How does a binder hold on to a helix where greasy and polar side chains sit side by side? That is the problem posed by this site on a bacterial PemK/MazF family toxin, part of a type II toxin-antitoxin system. Methionine and leucine benefit from being covered, while nearby aspartate and histidine need new partners for any water they give up.

The target sequence is: MYNEIFWAYVNFTNRSDGKRRPVLVIRQTETNYVVYRITTKYDNKSDWIKNKYLKISDWKQAGLQRLYWIDTIRPYNLPIVSTSLNYIGRLSDHDLHELMLIITKQS

The starting binder is a 123-residue nanobody (VHH): EVQLVESGGGVVQPGGSLRLSCAASGFTTGIDWMYWYRQAAGIERELIASINSDGRTLYVDSVKGRFTISRDNSENTMYLQMNSLRAEDTGLYYCTASTDKNPLAILGTKMYWGQGTLVTVSS

Co-folded model of the target and the binder:
Amino acid sequence: MYNEIFWAYVNFTNRSDGKRRPVLVIRQTETNYVVYRITTKYDNKSDWIKNKYLKISDWKQAGLQRLYWIDTIRPYNLPIVSTSLNYIGRLSDHDLHELMLIITKQS
Amino acid sequence: EVQLVESGGGVVQPGGSLRLSCAASGFTTGIDWMYWYRQAAGIERELIASINSDGRTLYVDSVKGRFTISRDNSENTMYLQMNSLRAEDTGLYYCTASTDKNPLAILGTKMYWGQGTLVTVSS
């Protein structure tokens, strides 16, 4: 389940409007999926934020329906017991490598 | 005790070649991903290439087609063949390793660093 993209659903959400989000799972602990958020909302961000977003250049290969960015500012913990994941795909080798470059600069 | 020892650095002219080695020891479980980093003076270390135990490789764009990473799993030794060297390739080259199959585990694992091996590209 590493380096894979999913639709994430939080089962404790009481909204019926279909709140789901594509996420990149980067690791799994005993109790959580650790993820980066994936978003289309890029153009209106500050330059500082844009530098922390990774364009998914090979989005078709990754199984996405359009261009998305990975928000690398911080990971999120999604509780396994309350989160359903539906598989989308995997990052290309190029996009994975670019992600590793950004992540190593932040650590 | 975990140790990583880099070797093979030297002085070469632009367009030249070098082969770096990284010997890993002291791991109690199998090594999966091994990584090469480089550091130019005054800037942070950057990841340039990685390889896993199955031989899957990842490269940054600036070295693709010029550098080739390889490994000998029986000796826990990784190599970096550097061809068509340029002045911007000058720096200290470090290796590191992880026992995790996930290459992004680098975020959550302790990194073990050696002294590095110096590569100088100058005329």

Numbering runs sequentially along each chain, with no antibody scheme applied. Nothing here is measured in a lab: both the structures and the outcomes are computed. Each step makes one replacement in the binder and compares it with the reference, the best design up to that point.

## Step 1: Pro103→Glu

Here is the call for Pro103→Glu: predicted binding is down. In the reference, this proline in the CDR3 loop rests against the target's Met100. With glutamate, the binder has no reliable modelled placement. A flexible, charged side chain is plausibly a poor substitute for a rigid ring beside methionine. Proline stays.

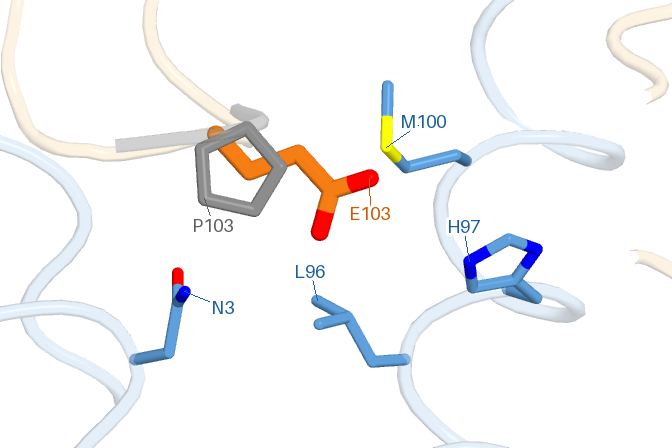
Pro103→Glu, with the old side chain in gray, the new one in orange, and target residues Asn3, Leu96, His97 and Met100 in blue. These views use one predicted model apiece and draw its polar contacts as dashes; a bond that most other predictions lack is treated as absent in the text.

## Step 2: Asn52→Asp

The Asn52→Asp form of the binder is predicted to grip the target about as tightly. Neither residue at this CDR2 position keeps a lasting contact with the target, so the added negative charge probably has little to act on. The reference is unchanged.

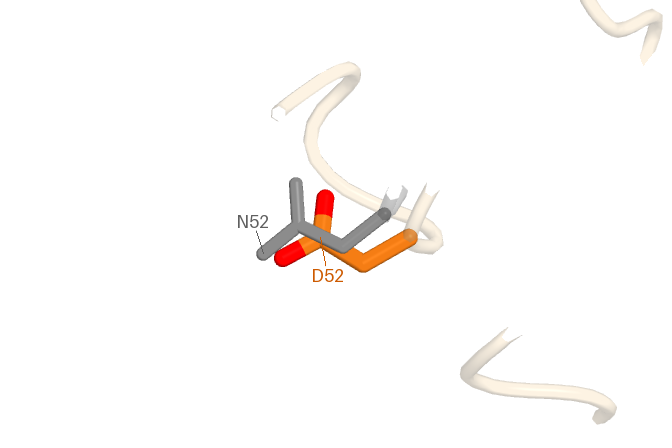
Asn52→Asp, with no target residue near enough to draw.

## Step 3: Ser50→Phe

Ser50→Phe: a worse binder, by prediction. The small CDR2 serine only grazes the target's Met100. A bigger hydrophobic group might seem a way to build on that contact, but the variant cannot be placed with confidence. There may be too little room for a ring, and serine is retained.

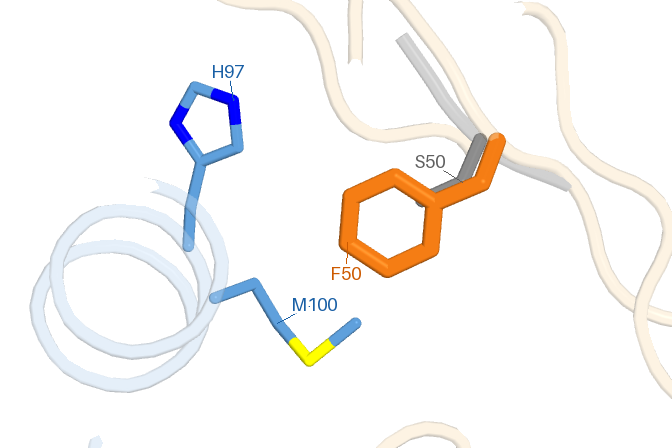
Ser50→Phe beside the target's His97 and Met100.

## Step 4: Leu107→Gly

The computed binding call for Leu107→Gly is a gain. The CDR3 leucine leans on the target's Ile103, whereas glycine merely brushes that residue and the target's Ser107. Elsewhere, the binder's Tyr37 gains a hydrogen bond to target Thr104, and the binder's Leu104 meets target Tyr2.

Giving up a side chain may let the loop and its neighbors settle better, since glycine allows backbone angles that other residues resist. This variant becomes the reference.

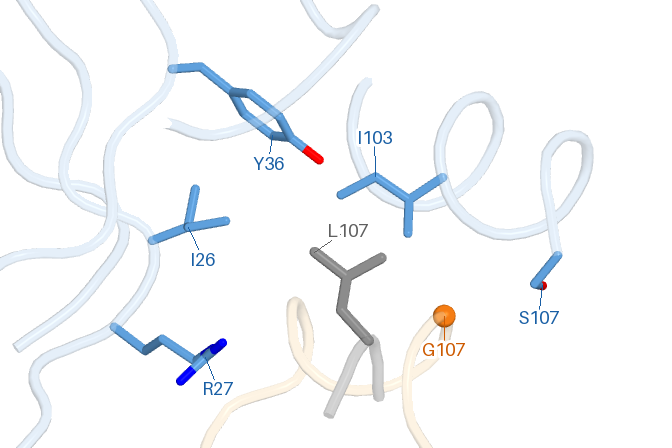
Leu107→Gly among the target's Ile26, Arg27, Tyr36, Ile103 and Ser107.

## Step 5: Asn102→Gln

Here is the call for Asn102→Gln: predicted binding is sharply down. This CDR3 asparagine lies against the target's Tyr2 and hydrogen-bonds to the backbone of target Ile26. Glutamine offers the same amide one carbon farther out, yet gives no dependable model of the complex. A backbone partner has little freedom to move, so the extra reach probably spoils the bond's geometry. Asparagine stays.

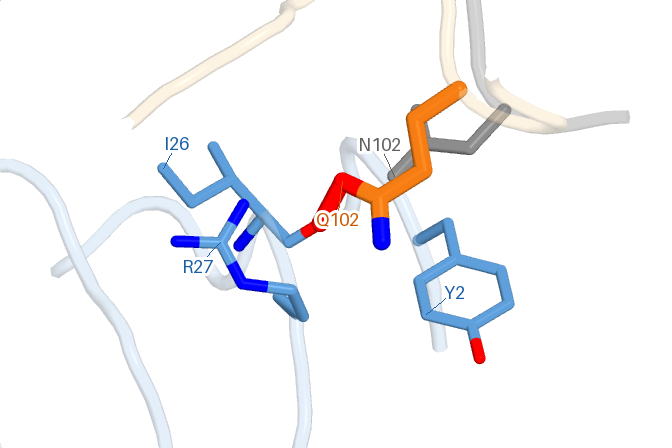
Asn102→Gln with the target's Tyr2, Ile26 and Arg27.

## Step 6: Arg56→Tyr

The Arg56→Tyr form is predicted to grip the target more tightly. In CDR2, arginine's salt bridge with the target's Asp93 gives way to a hydrogen bond from tyrosine. The binder's Leu104 also picks up contact with target Ile103.

An exposed salt bridge is often worth less than it looks, because water already serves both charges well. Tyrosine may also suit a neighborhood that includes the target's Arg90, whose like charge lies near the binder's Arg56 in the starting design. Tyr56 joins Gly107 in the reference.

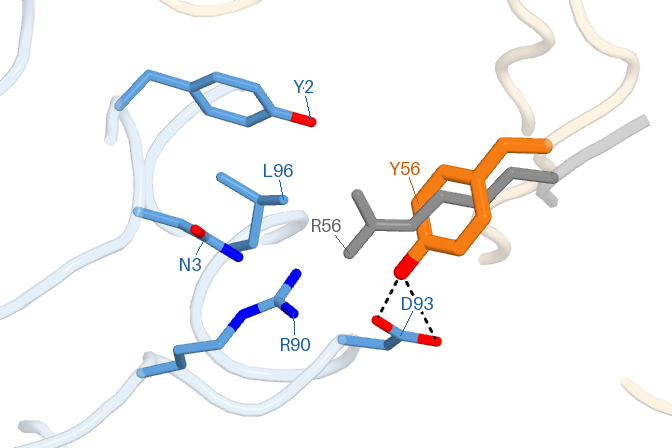
Arg56→Tyr with the target's Tyr2, Asn3, Arg90, Asp93 and Leu96.

## Step 7: Pro103→Gly

Pro103→Gly: a far worse binder in the prediction. In the current reference, the proline touches both Tyr2 and Met100 of the target, and with glycine the binding arrangement becomes uncertain. The replacement removes a nonpolar surface and a backbone restraint together, and either could matter. Proline is kept.

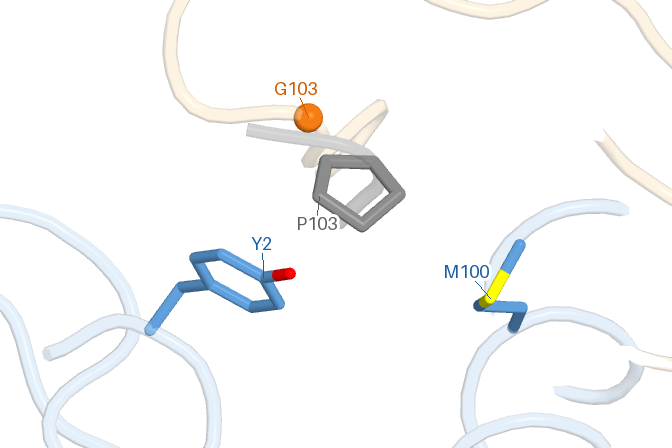
Pro103→Gly laid onto the reference's pose, with the target's Tyr2 and Met100.

## Step 8: Gly108→Phe

The computed binding call for Gly108→Phe is a large gain. Glycine at this CDR3 position has no persistent target contact, while phenylalanine lies against the target's Arg27. Aromatic rings pair well with arginine's flat, charged end and its hydrocarbon stem, which likely contributes here.

The rest of the interface adjusts too. The binder's Tyr56 now presses against target Asp93, and its Ile106 against target Met100, while its Leu47 lets go of target Leu101 and its Leu104 of target Tyr2. Phe108 is carried forward with Tyr56 and Gly107.

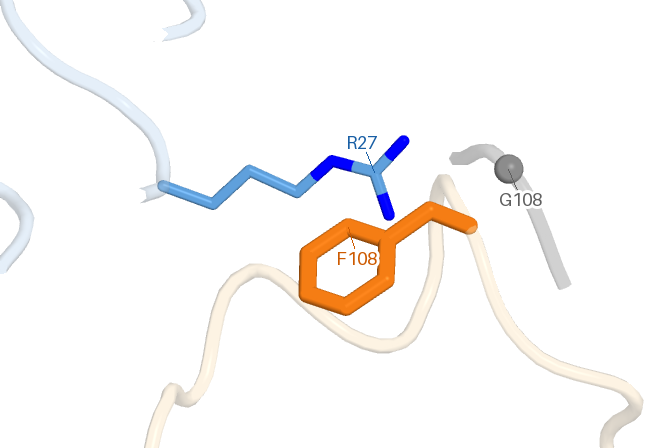
Gly108→Phe next to the target's Arg27.

## Step 9: Ser50→Glu

Here is the call for Ser50→Glu: expected binding is far down. Serine still sits at the very edge of the target's Met100, and the glutamate variant finds no convincing position on the target. Phenylalanine and glutamate differ greatly in chemistry but are both larger than serine, which points to limited space. Burying a charge could add to the cost. Serine remains.

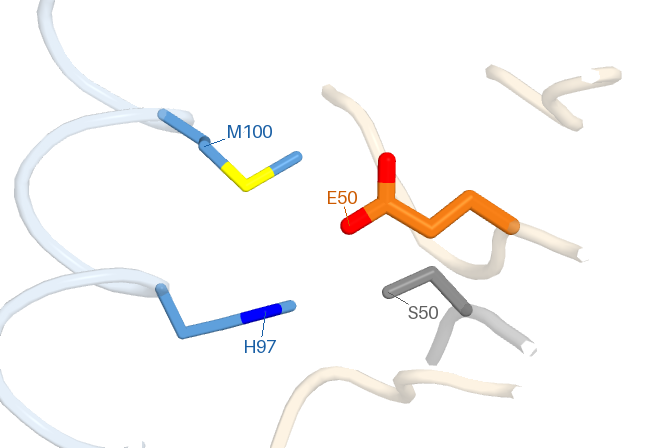
Ser50→Glu near the target's His97 and Met100.

## Step 10: Ser53→Asn

The Ser53→Asn form is expected to hold the target about as tightly as the reference. Like its CDR2 neighbor at position 52, this residue makes no consistent target contact before or after the replacement. Trading one small polar group for another seems to matter little here, and the reference keeps serine.

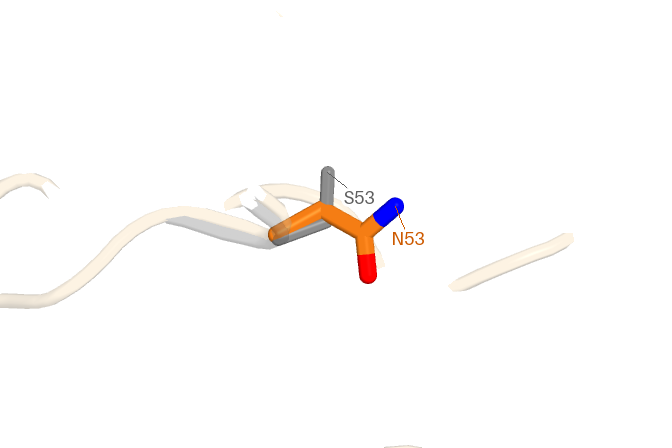
Ser53→Asn, with no target residue within drawing range.

## Step 11: Leu104→Trp

Leu104→Trp: a much poorer binder, as modelled. This CDR3 leucine nestles among the target's Ile26, Leu99 and Met100, a hydrophobic patch where a strand meets the helix. With tryptophan, no trustworthy complex emerges. Its double ring is also largely nonpolar, but probably has the wrong size and shape for the space. Leucine stays.

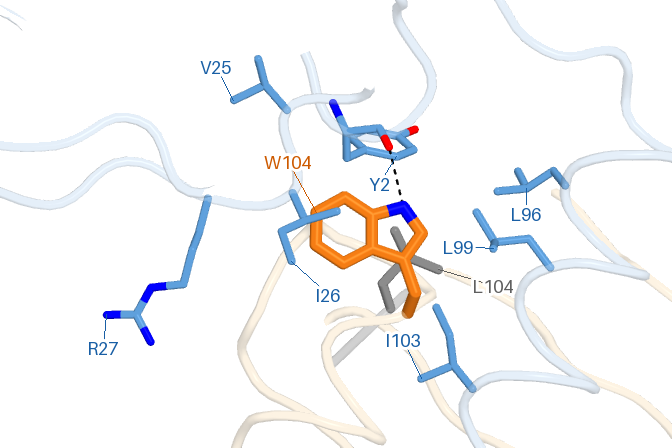
Leu104→Trp amid target residues including Tyr2, Ile26, Leu96, Leu99 and Ile103.

## Step 12: Pro103→Val

The predicted binding call for Pro103→Val is a large loss. Valine keeps proline's contact with the target's Met100 but exchanges target Tyr2 for Leu96. The binder's Asn102 and Leu104 both reach target Asn3, the former by a hydrogen bond, and its Phe108 meets target Ile26. Meanwhile, the binder's Tyr56 loses both its hydrogen bond and its packing with target Asp93.

These scattered changes suggest that the binder sits differently. With glutamate, glycine and valine all falling short, proline's particular ring shape and backbone constraint seem to be what counts. The reference stands.

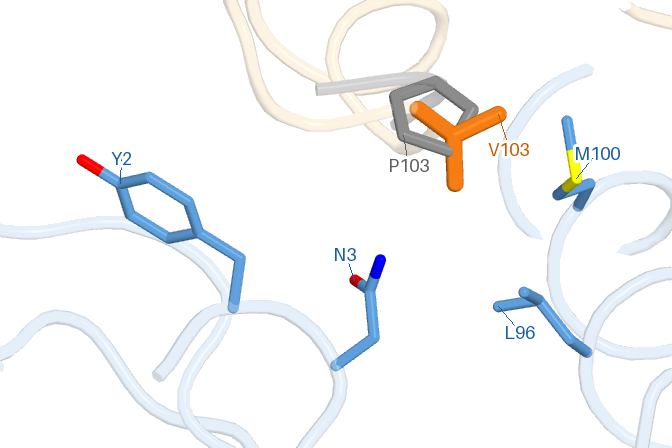
Pro103→Val with the target's Tyr2, Asn3, Leu96 and Met100.

## Step 13: Leu58→Phe

Here is the call for Leu58→Phe: computed binding is steeply down. The CDR2 leucine spans the target's Asp93, Leu96 and Met100, on successive turns of the helix. Phenylalanine touches the target's Leu96 and His97 instead.

The binder gains a backbone hydrogen bond from Tyr59 to target His97 and a contact from Ile106 to target Thr104. However, its Tyr37 loses the hydrogen bond to that threonine, and its Leu47 loses both packing and a backbone hydrogen bond with that histidine. The ring appears to nudge the framework out of its preferred position. Leucine is retained.

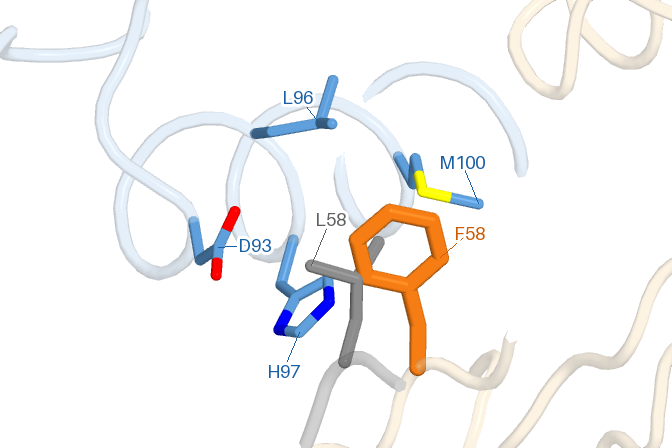
Leu58→Phe alongside the target's Asp93, Leu96, His97 and Met100.

## Step 14: Leu104→Ser

The Leu104→Ser form is predicted to grip the target far less tightly. Where leucine covers the target's Ile26, Leu99 and Met100, the serine variant has no well-defined placement. A short, polar side chain presumably leaves that patch unfilled. Taken with tryptophan, this suggests a need for both hydrophobic character and moderate size. The reference keeps leucine.

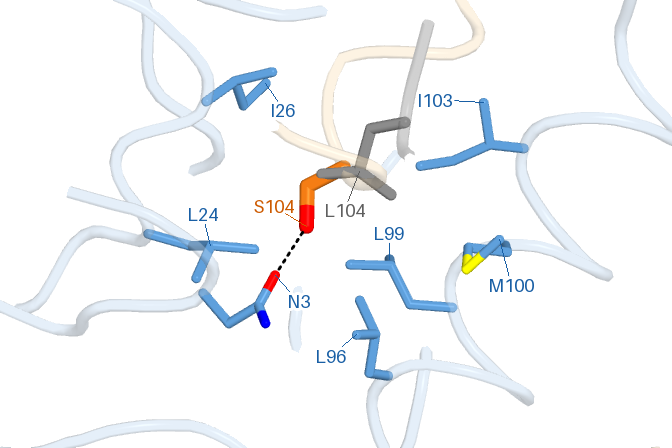
Leu104→Ser among target residues including Leu24, Ile26, Leu99, Met100 and Ile103.

## Step 15: Leu58→Ile

Leu58→Ile: essentially no change in predicted binding. Isoleucine preserves the contacts with the target's Asp93 and Met100 and touches target His97 in place of Leu96, while the binder's Tyr35 slips off target Met100. Unlike phenylalanine, it matches leucine in size and still spans the same stretch of helix, which may be why it is tolerated. With no clear advantage, it is not carried forward.

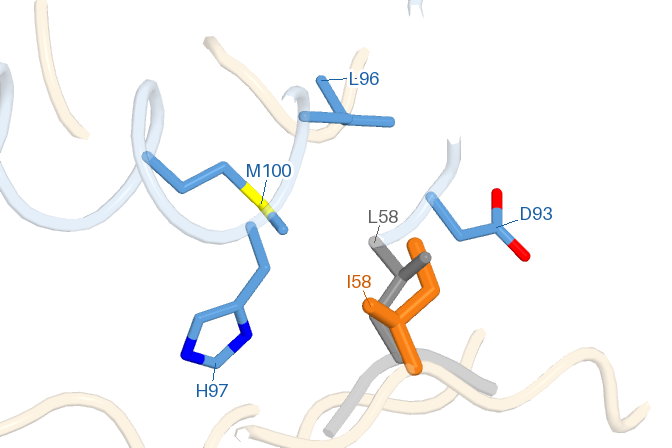
Leu58→Ile with the target's Asp93, Leu96, His97 and Met100.

## Step 16: Ile106→Tyr

The modelled binding call for Ile106→Tyr is a heavy loss. This CDR3 isoleucine sits against the target's Met100 and makes a backbone hydrogen bond with target Ser107. The tyrosine variant's position is too uncertain to read contacts from. A longer, polar-tipped ring may fail to fit and disturb both interactions. Isoleucine stays.

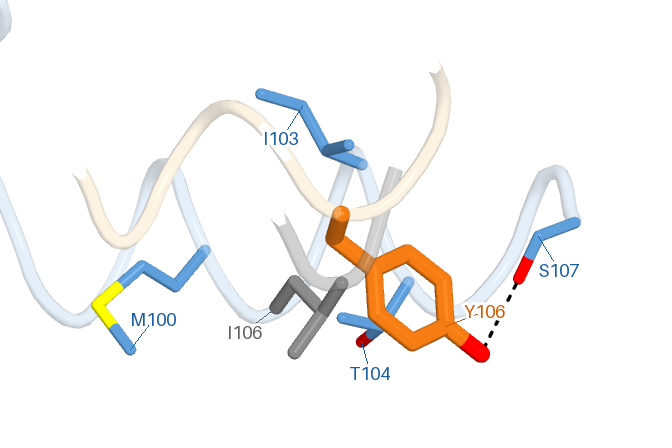
Ile106→Tyr beside the target's Met100, Ile103, Thr104 and Ser107.

## What this target wants

The best design overall combines Arg56→Tyr, Leu107→Gly and Gly108→Phe. It is predicted to bind far better than the start, with a confidently modelled interface.

Its sequence is: EVQLVESGGGVVQPGGSLRLSCAASGFTTGIDWMYWYRQAAGIERELIASINSDGYTLYVDSVKGRFTISRDNSENTMYLQMNSLRAEDTGLYYCTASTDKNPLAIGFTKMYWGQGTLVTVSS

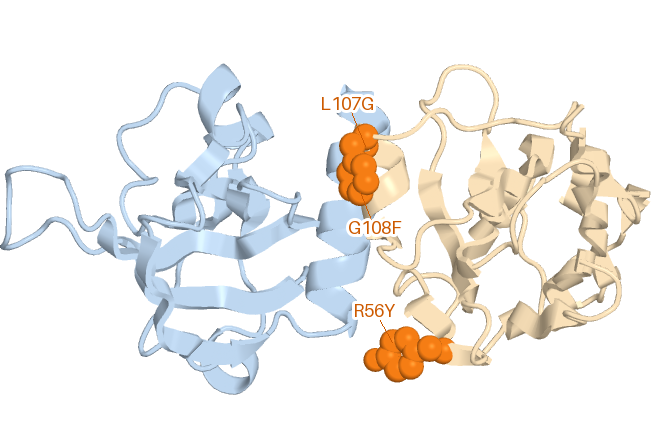
The whole final complex, with the target in pale blue, the binder in pale orange, and the side chains that differ from the start as orange spheres.

The predictions favor a closely fitted nonpolar surface around the target's Met100, supplied by the binder's Tyr35, Leu47, Leu58, Pro103, Leu104 and Ile106. Among the residues compared, they prefer proline at binder position 103, leucine at 104, isoleucine at 106, and either leucine or isoleucine at 58.

Around that center, they favor a short amide at 102 for the backbone of target Ile26, tyrosine at 56 for target Asp93, and phenylalanine at 108 for target Arg27, with glycine beside it at 107. The framework's Tyr37, Leu47 and Asp61 add modelled hydrogen bonds to the target's Thr104, His97 and His94, respectively, though no replacement tests them directly. Binder positions 52 and 53 seem indifferent to modest polar swaps.

What the predictions disfavor is extra bulk at binder position 50, aromatic rings at 58, 104 or 106, a small polar residue at 104, a longer amide at 102, and loss of the proline at 103. Aromatic replacements fare well at the rim of this site, while its center favors compact side chains that fit the space.